The target is a DUF4468 domain-containing protein from Bacteroidota.

Target sequence: MKLFAFALLLILQSAFAQDAMQLTSTGFAAVEIPRPPKPDDRVQEQIKAWLAEFNRRNEFGYDVYDVTASSLKIDSYKDNAFYYQNKGETFQHRVKYTIALDIRENVIVYKFSVREIYAGKVLTELTVAKFFTSDGKLKSDYLEVKPSLEKTANDMLRSFADYMALLK

Starting minibinder: DAERFRREARQALREELGDIDDAEDAAEFGRAVQRALRESGGDLDPEDRRIVIRFLIFQLRLRRRERRR

Structure prediction before any mutation:
Amino acid sequence: MKLFAFALLLILQSAFAQDAMQLTSTGFAAVEIPRPPKPDDRVQEQIKAWLAEFNRRNEFGYDVYDVTASSLKIDSYKDNAFYYQNKGETFQHRVKYTIALDIRENVIVYKFSVREIYAGKVLTELTVAKFFTSDGKLKSDYLEVKPSLEKTANDMLRSFADYMALLK
Amino acid sequence: DAERFRREARQALREELGDIDDAEDAAEFGRAVQRALRESGGDLDPEDRRIVIRFLIFQLRLRRRERRR
């Protein structure tokens, strides 16, 4: 009985993560997570607490902006957000990203966007679209980009969703 | 330190791709190096210089391959 209950809980967590976000040439689509049943100000306080904890060791800091009663945006950085390999050489990139949050009646709408891609300290001309062909297929030089960036983005979403669920 | 970065980039390019005889390839790499210097403000530590130079050479390789198709 207890093993079955643990398996059910794990399945529920995995199902949410499996359905969350997939990378295409235009980036990630917005997704919805359950909203805590609390007033908007308590939900916003929990969001800001998550940001402080999630970015605790981020040497670049983070910015919260475009704040309204029911929405906000966050800009932050993720080191080694994705990678790819070419002829035995591994390339890793820091990403500047935006999370746009819209607090609705029963859900929080979560939109993750890649804004800037860095090589070391240098802003590159790379964009998510440049990893894909014009017909939307991943270029062969960048095979690891989709799974690795998806893992980064979905680990972040899971962290957010789990933290918000603590506010009951 | 700009001169060091240019020297390191040219040396690495020669080691990786040999002497570049195509003037367009050489000019493209030179522009990429100059852009990287502008974006960094010319202040790159040794690790960042290595990372950026490797990336610029990889990008040049891809563009050369695309032109030869």

All structures and binding outcomes here are computed predictions, not experimental measurements.

Applied to this binder, R65E is predicted to benefit binding. Arg65, on the binder's third helix, forms a salt bridge with target Asp141, whereas glutamate sets a like charge beside it. That would ordinarily be unfavorable, so the contacts do not explain the gain. The mutation is carried forward.

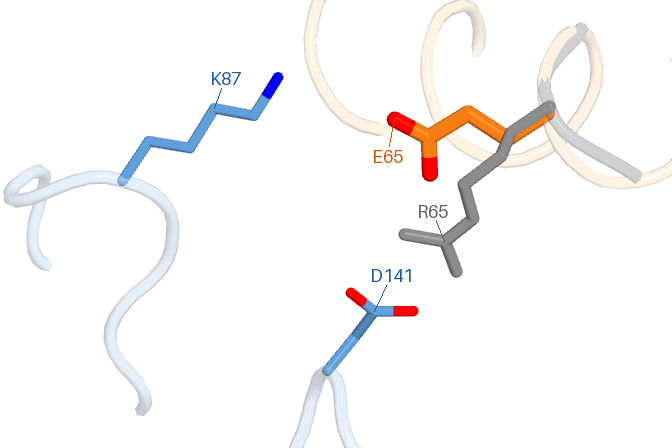
R65E beside target Lys87 and Asp141, with the old side chain gray, the new one orange and target residues blue. Dashes in these pictures mark polar contacts in a single prediction; a bond that most other predictions lack is treated as absent in the text.

In round two, the D48Y variant's predicted affinity sinks far below that of the best design so far. Binder Asp48, on the third helix, rests against target Lys121; with tyrosine there, the binder cannot be placed reliably. A bulky, neutral ring may be a poor substitute for an acid next to lysine.

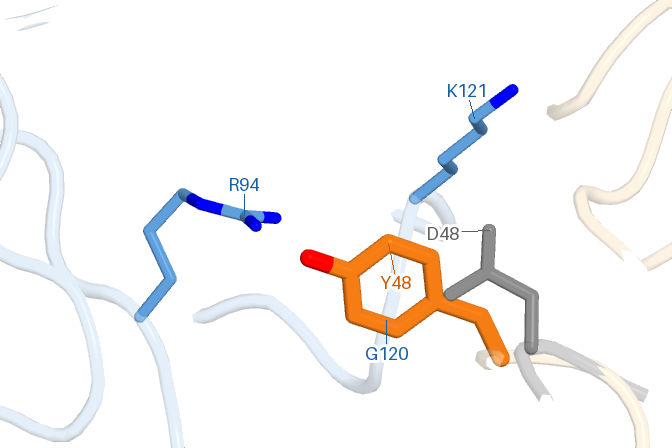
D48Y, overlaid on the earlier pose, with target Arg94, Gly120 and Lys121.

Were the binder to take on V52E/E65S, the expected result would be a large loss of binding. Its third-helix Val52 meets target Val122, while its Glu65 lies near target Asp141. The variant has no dependable pose. Putting a charge into the valine pair is a plausible cause, though the two mutations are not separated.

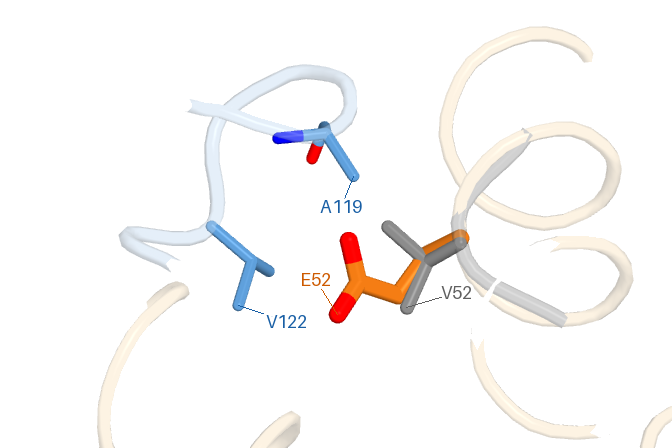
V52E, overlaid on the earlier pose, with target Ala119 and Val122.

Against the best design so far, A36E/D48G is modelled as far weaker. Ala36, on the binder's second helix, touches target Val122, and binder Asp48 touches target Lys121. Once both change, the binding geometry becomes uncertain. Glutamate may crowd the valine, glycine removes a side chain and can loosen a helix, and either could be responsible.

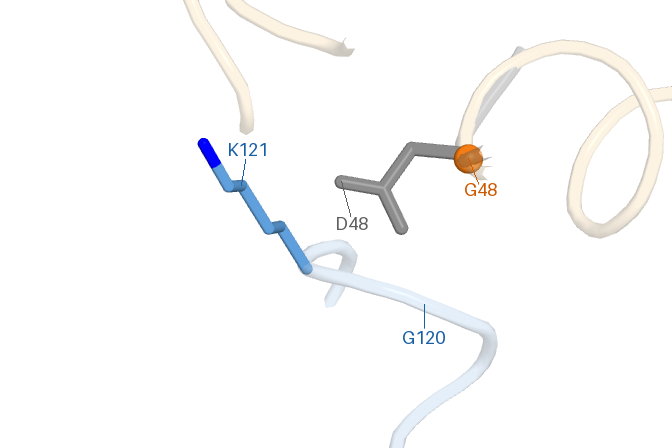
D48G, overlaid on the earlier pose, with target Gly120 and Lys121.

In round five, D48M is predicted to be severely detrimental to binding. Where aspartate lies against target Lys121, methionine leaves no trustworthy picture of the complex. A flexible chain fares as badly as the ring, which suggests that losing the acid matters more than the shape of its replacement.

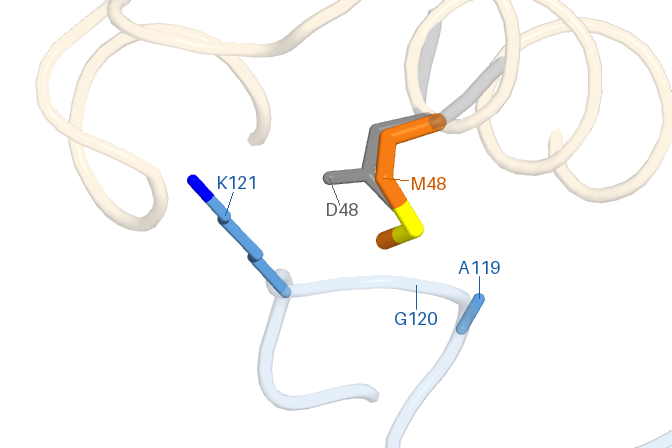
D48M, overlaid on the earlier pose, with target Ala119, Gly120 and Lys121.

The R35E/R54Q variant's computed affinity falls far below that of the best design so far. Arg35, on the binder's second helix, forms a salt bridge with target Glu125 and a hydrogen bond to the backbone of target Leu123; glutamate holds no lasting contact. On the third helix, Arg54 pairs with target Glu89, while glutamine only grazes that residue and nearby Phe91. Binder Gln59 also loses its hydrogen bond to target Tyr142. Removing positive charges opposite target acids probably costs more than a new salt bridge from binder Glu65 to target Lys87 returns.

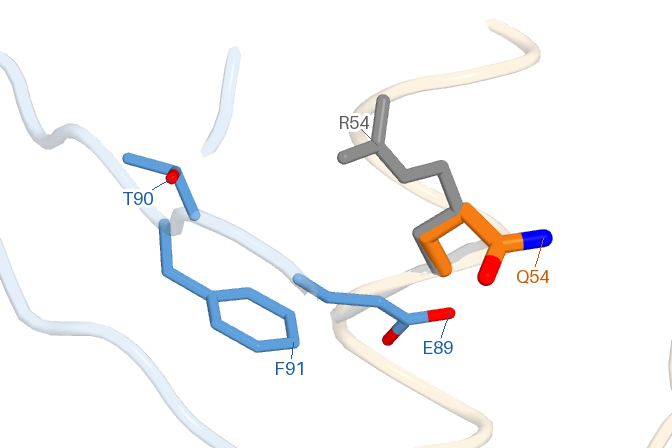
R54Q with target Glu89, Thr90 and Phe91.

Were the binder to adopt R35K/D43E, predicted binding would be essentially unchanged. Its Lys35 keeps the hydrogen bond to the target's Leu123 backbone but gives up Glu125, and binder Glu39 gains a bond to the same backbone, perhaps in compensation. Position 43, in a binder loop, makes no persistent target contact with either acid. Neither mutation is kept.

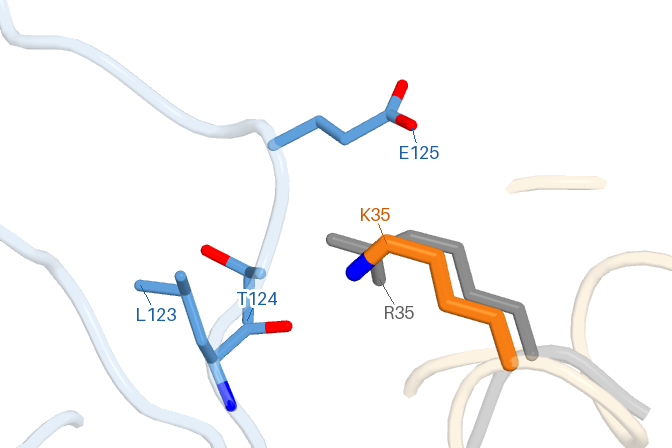
R35K with target Leu123, Thr124 and Glu125.

Compared with the best design so far, L17Y/F58N is predicted to bind more strongly. Phe58, on the binder's third helix, lies among target Tyr84, Asn86, Phe91 and Tyr142. The smaller asparagine still touches Asn86 and Phe91 and adds a hydrogen bond to Asn86, a natural partner for an amide. Elsewhere, binder Arg61 loses its own bond to Asn86, and binder Glu39 settles against target Leu123. Position 17, on the first helix, has no stable target contact before or after, but it could affect the fold, so the gain belongs to the pair. Both mutations join R65E.

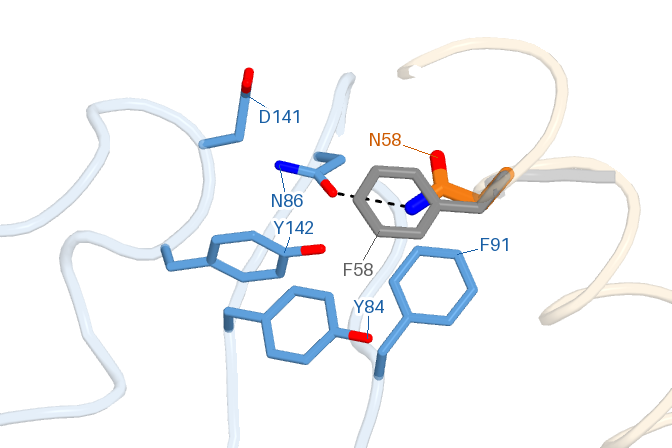
F58N with target Tyr84, Asn86, Phe91, Asp141 and Tyr142.

Applied to this new design, E65K is predicted to be neutral for binding. Lysine replaces the like-charge encounter with target Asp141 by a salt bridge, to no evident advantage. Together with round one, this suggests that pairing with Asp141 contributes little. The binder keeps Glu65.

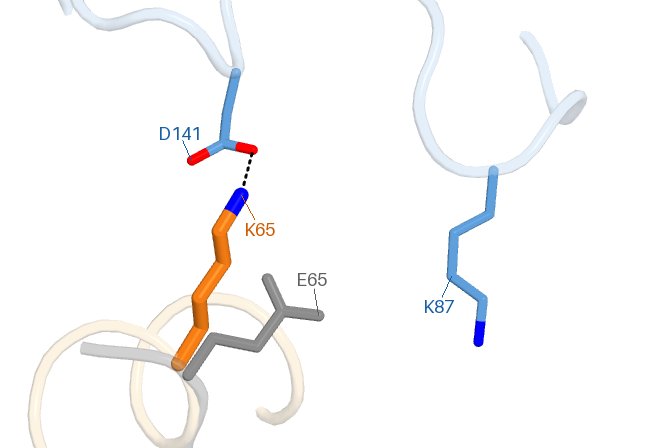
E65K with target Lys87 and Asp141.

In round ten, the F55I variant's modelled affinity drops steeply. Phe55, on the binder's third helix, nestles against target His93, Ala119, Thr124 and Leu126, and with isoleucine no convincing pose emerges. A shorter, branched side chain probably cannot cover the surface that the flat ring spans.

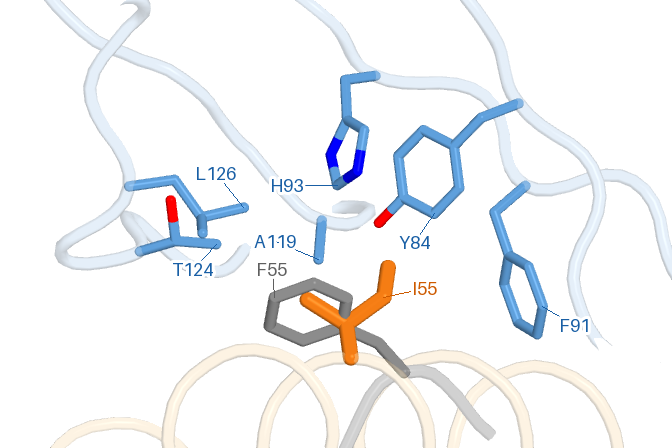
F55I with target Tyr84, Phe91, His93, Ala119, Thr124 and Leu126.

With V52L/R54K, the expected result is a loss of binding. Binder Leu52 still meets target Val122. Binder Lys54 preserves the salt bridge to target Glu89, lies against Glu89 and Phe91, and bonds to the Thr90 backbone. However, Leu44 in the binder's loop loses contact with target Val122. The larger side chain at 52 may disturb the fit around that valine, although the lysine could share the responsibility.

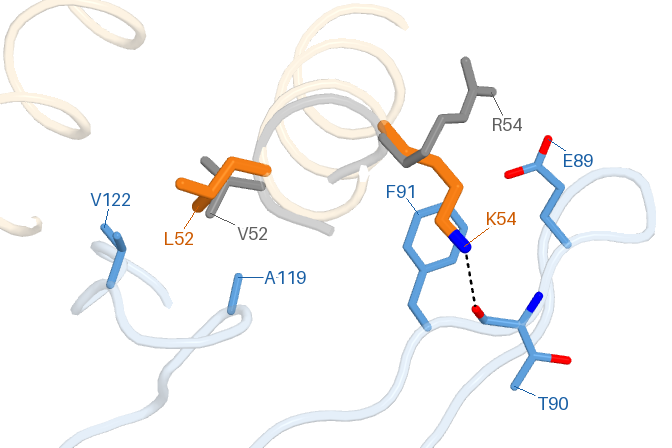
V52L/R54K with target Glu89, Thr90, Phe91, Ala119 and Val122.

Set against the best design so far, R35F is computed to be about equivalent. The ring trades arginine's salt bridge with target Glu125 for packing along Thr124 and Glu125. Binder Asp48 also loses its salt bridge to target Lys121, and binder Glu66 approaches the like charge of target Asp141. Surface contact can apparently stand in for charge pairing at position 35, but the mutation is not kept.

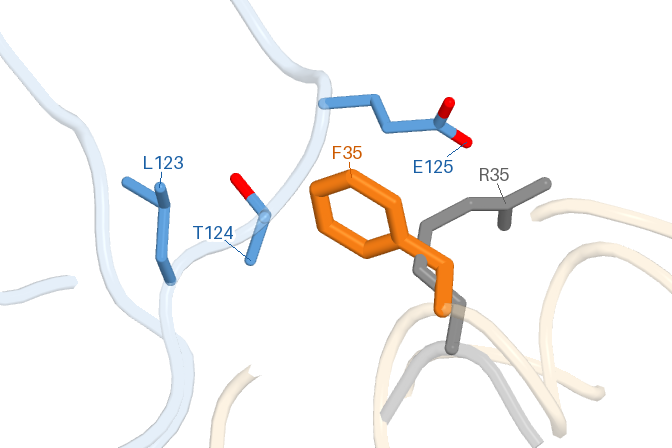
R35F with target Leu123, Thr124 and Glu125.

In round thirteen, V52F/F55M is predicted to harm binding greatly. Binder Phe52 reaches target Ala119 as well as Val122, while methionine at 55 retains target His93 and Thr124 but loses Ala119 and Leu126. Binder Asp48 and Ile51 now touch target Gly120, and Asp48 swaps its salt bridge with target Lys121 for a backbone hydrogen bond. Binder Glu39 and Arg61 release target Leu123 and Lys87, respectively. A ring at 52 seemingly cannot replace the one at 55, and may itself disturb the fit.

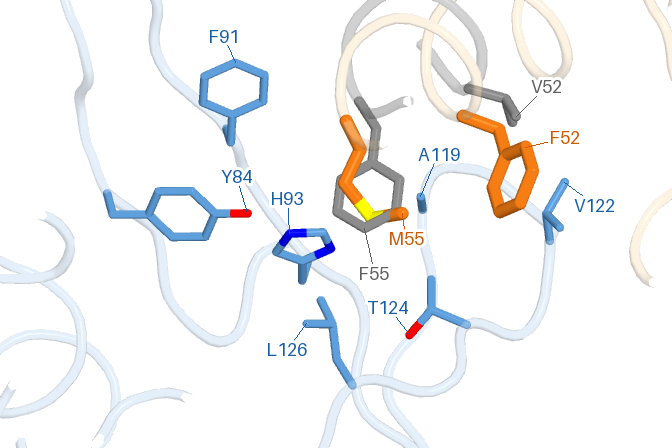
V52F/F55M with target Tyr84, Phe91, His93, Ala119, Val122, Thr124 and Leu126.

The L44F/N58Y variant's predicted affinity lies far below that of the best design so far. In the binder's loop, Phe44 keeps the contact with target Val122. Tyrosine at 58 lies against target Tyr84, Asn86 and Phe91, and hydrogen bonds to Tyr142 instead of Asn86. On the binder's second helix, Arg35 leaves target Glu125 for the Leu123 backbone, Glu39 exchanges packing on Leu123 for a backbone bond, and Ala36 meets target Val122. The added bulk may reseat the binder unfavorably, but neither ring is tested alone.

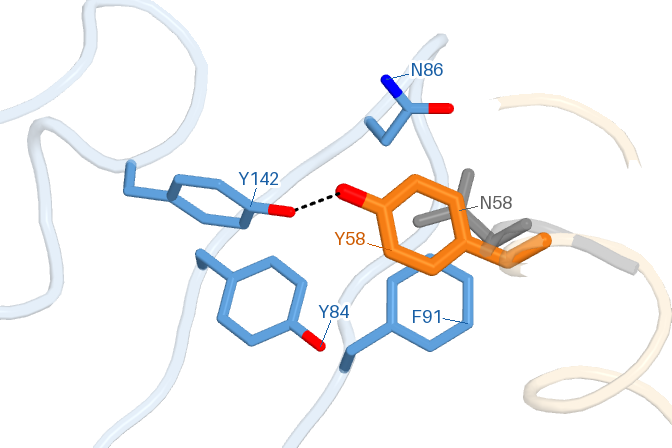
N58Y with target Tyr84, Asn86, Phe91 and Tyr142.

Were the binder to take on D48E, no appreciable change in binding would be expected. Glutamate lies against target Gly120 and Lys121, replacing aspartate's salt bridge with a hydrogen bond to the Lys121 backbone. Binder Glu39 and Leu44 gain contacts with target Val122 and Lys121, respectively. Given the tyrosine and methionine results, position 48 seems to favor an acid without requiring a particular salt bridge. Aspartate stays.

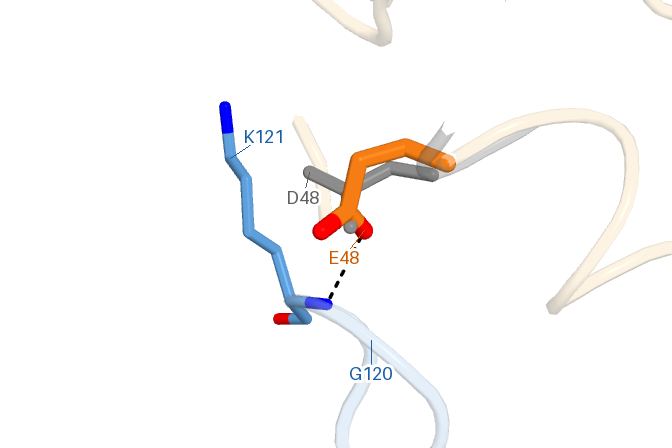
D48E with target Gly120 and Lys121.

Relative to the best design so far, F55L/N58Q is modelled as much weaker. The mutations remove the ring lying against target His93, Ala119, Thr124 and Leu126, and lengthen the amide bonded to target Asn86. The variant's position on the target is unresolved. Loss of the ring is a likely cause in view of F55I, though glutamine may contribute.

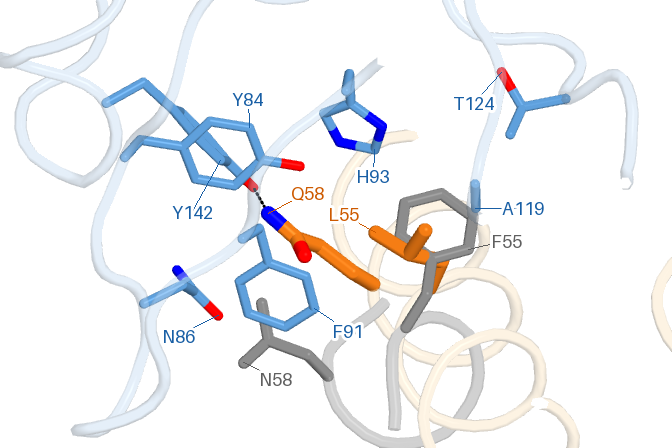
F55L/N58Q with target Tyr84, Asn86, Phe91, His93, Ala119, Thr124 and Tyr142.

The best design overall carries L17Y/F58N/R65E. It is predicted to bind far better than the starting design, and its interface is modelled with confidence.

Final sequence: DAERFRREARQALREEYGDIDDAEDAAEFGRAVQRALRESGGDLDPEDRRIVIRFLINQLRLRREERRR

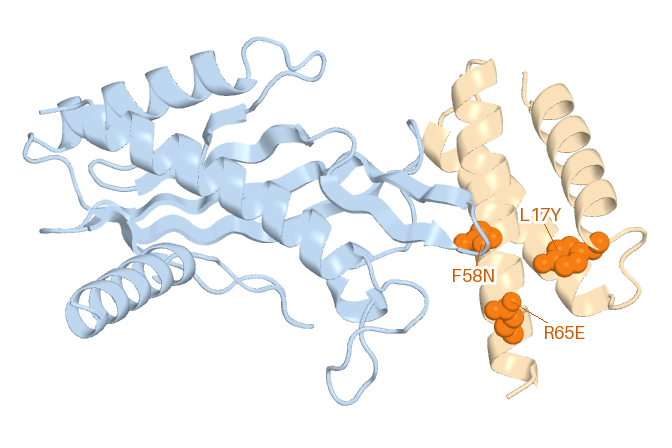
The final complex, with the target pale blue, the binder pale orange and the side chains from L17Y/F58N/R65E as orange spheres.

For this target, the predictions favor an interface carried mainly by the binder's third helix. The clearest preferences are phenylalanine at 55, against target His93, Ala119, Thr124 and Leu126, and an acid at 48, beside target Lys121. Around target Val122, the favored binder has valine at 52 and leucine at 44. Asparagine at 58, bonded to target Asn86, is favored together with tyrosine at 17, and arginine at 54 supplies a partner for target Glu89. The evidence for these latter positions comes only from paired mutations.

Binder position 35, near target Glu125, is more tolerant, accepting arginine, lysine or phenylalanine. At 65, glutamate is predicted to do better than arginine and about as well as lysine, so a salt bridge to target Asp141 appears unnecessary. The predictions argue against replacing the ring at 55 with a nonaromatic chain, removing the acid at 48, adding charge or bulk around target Val122, and stripping the positive charges from 35 and 54 together.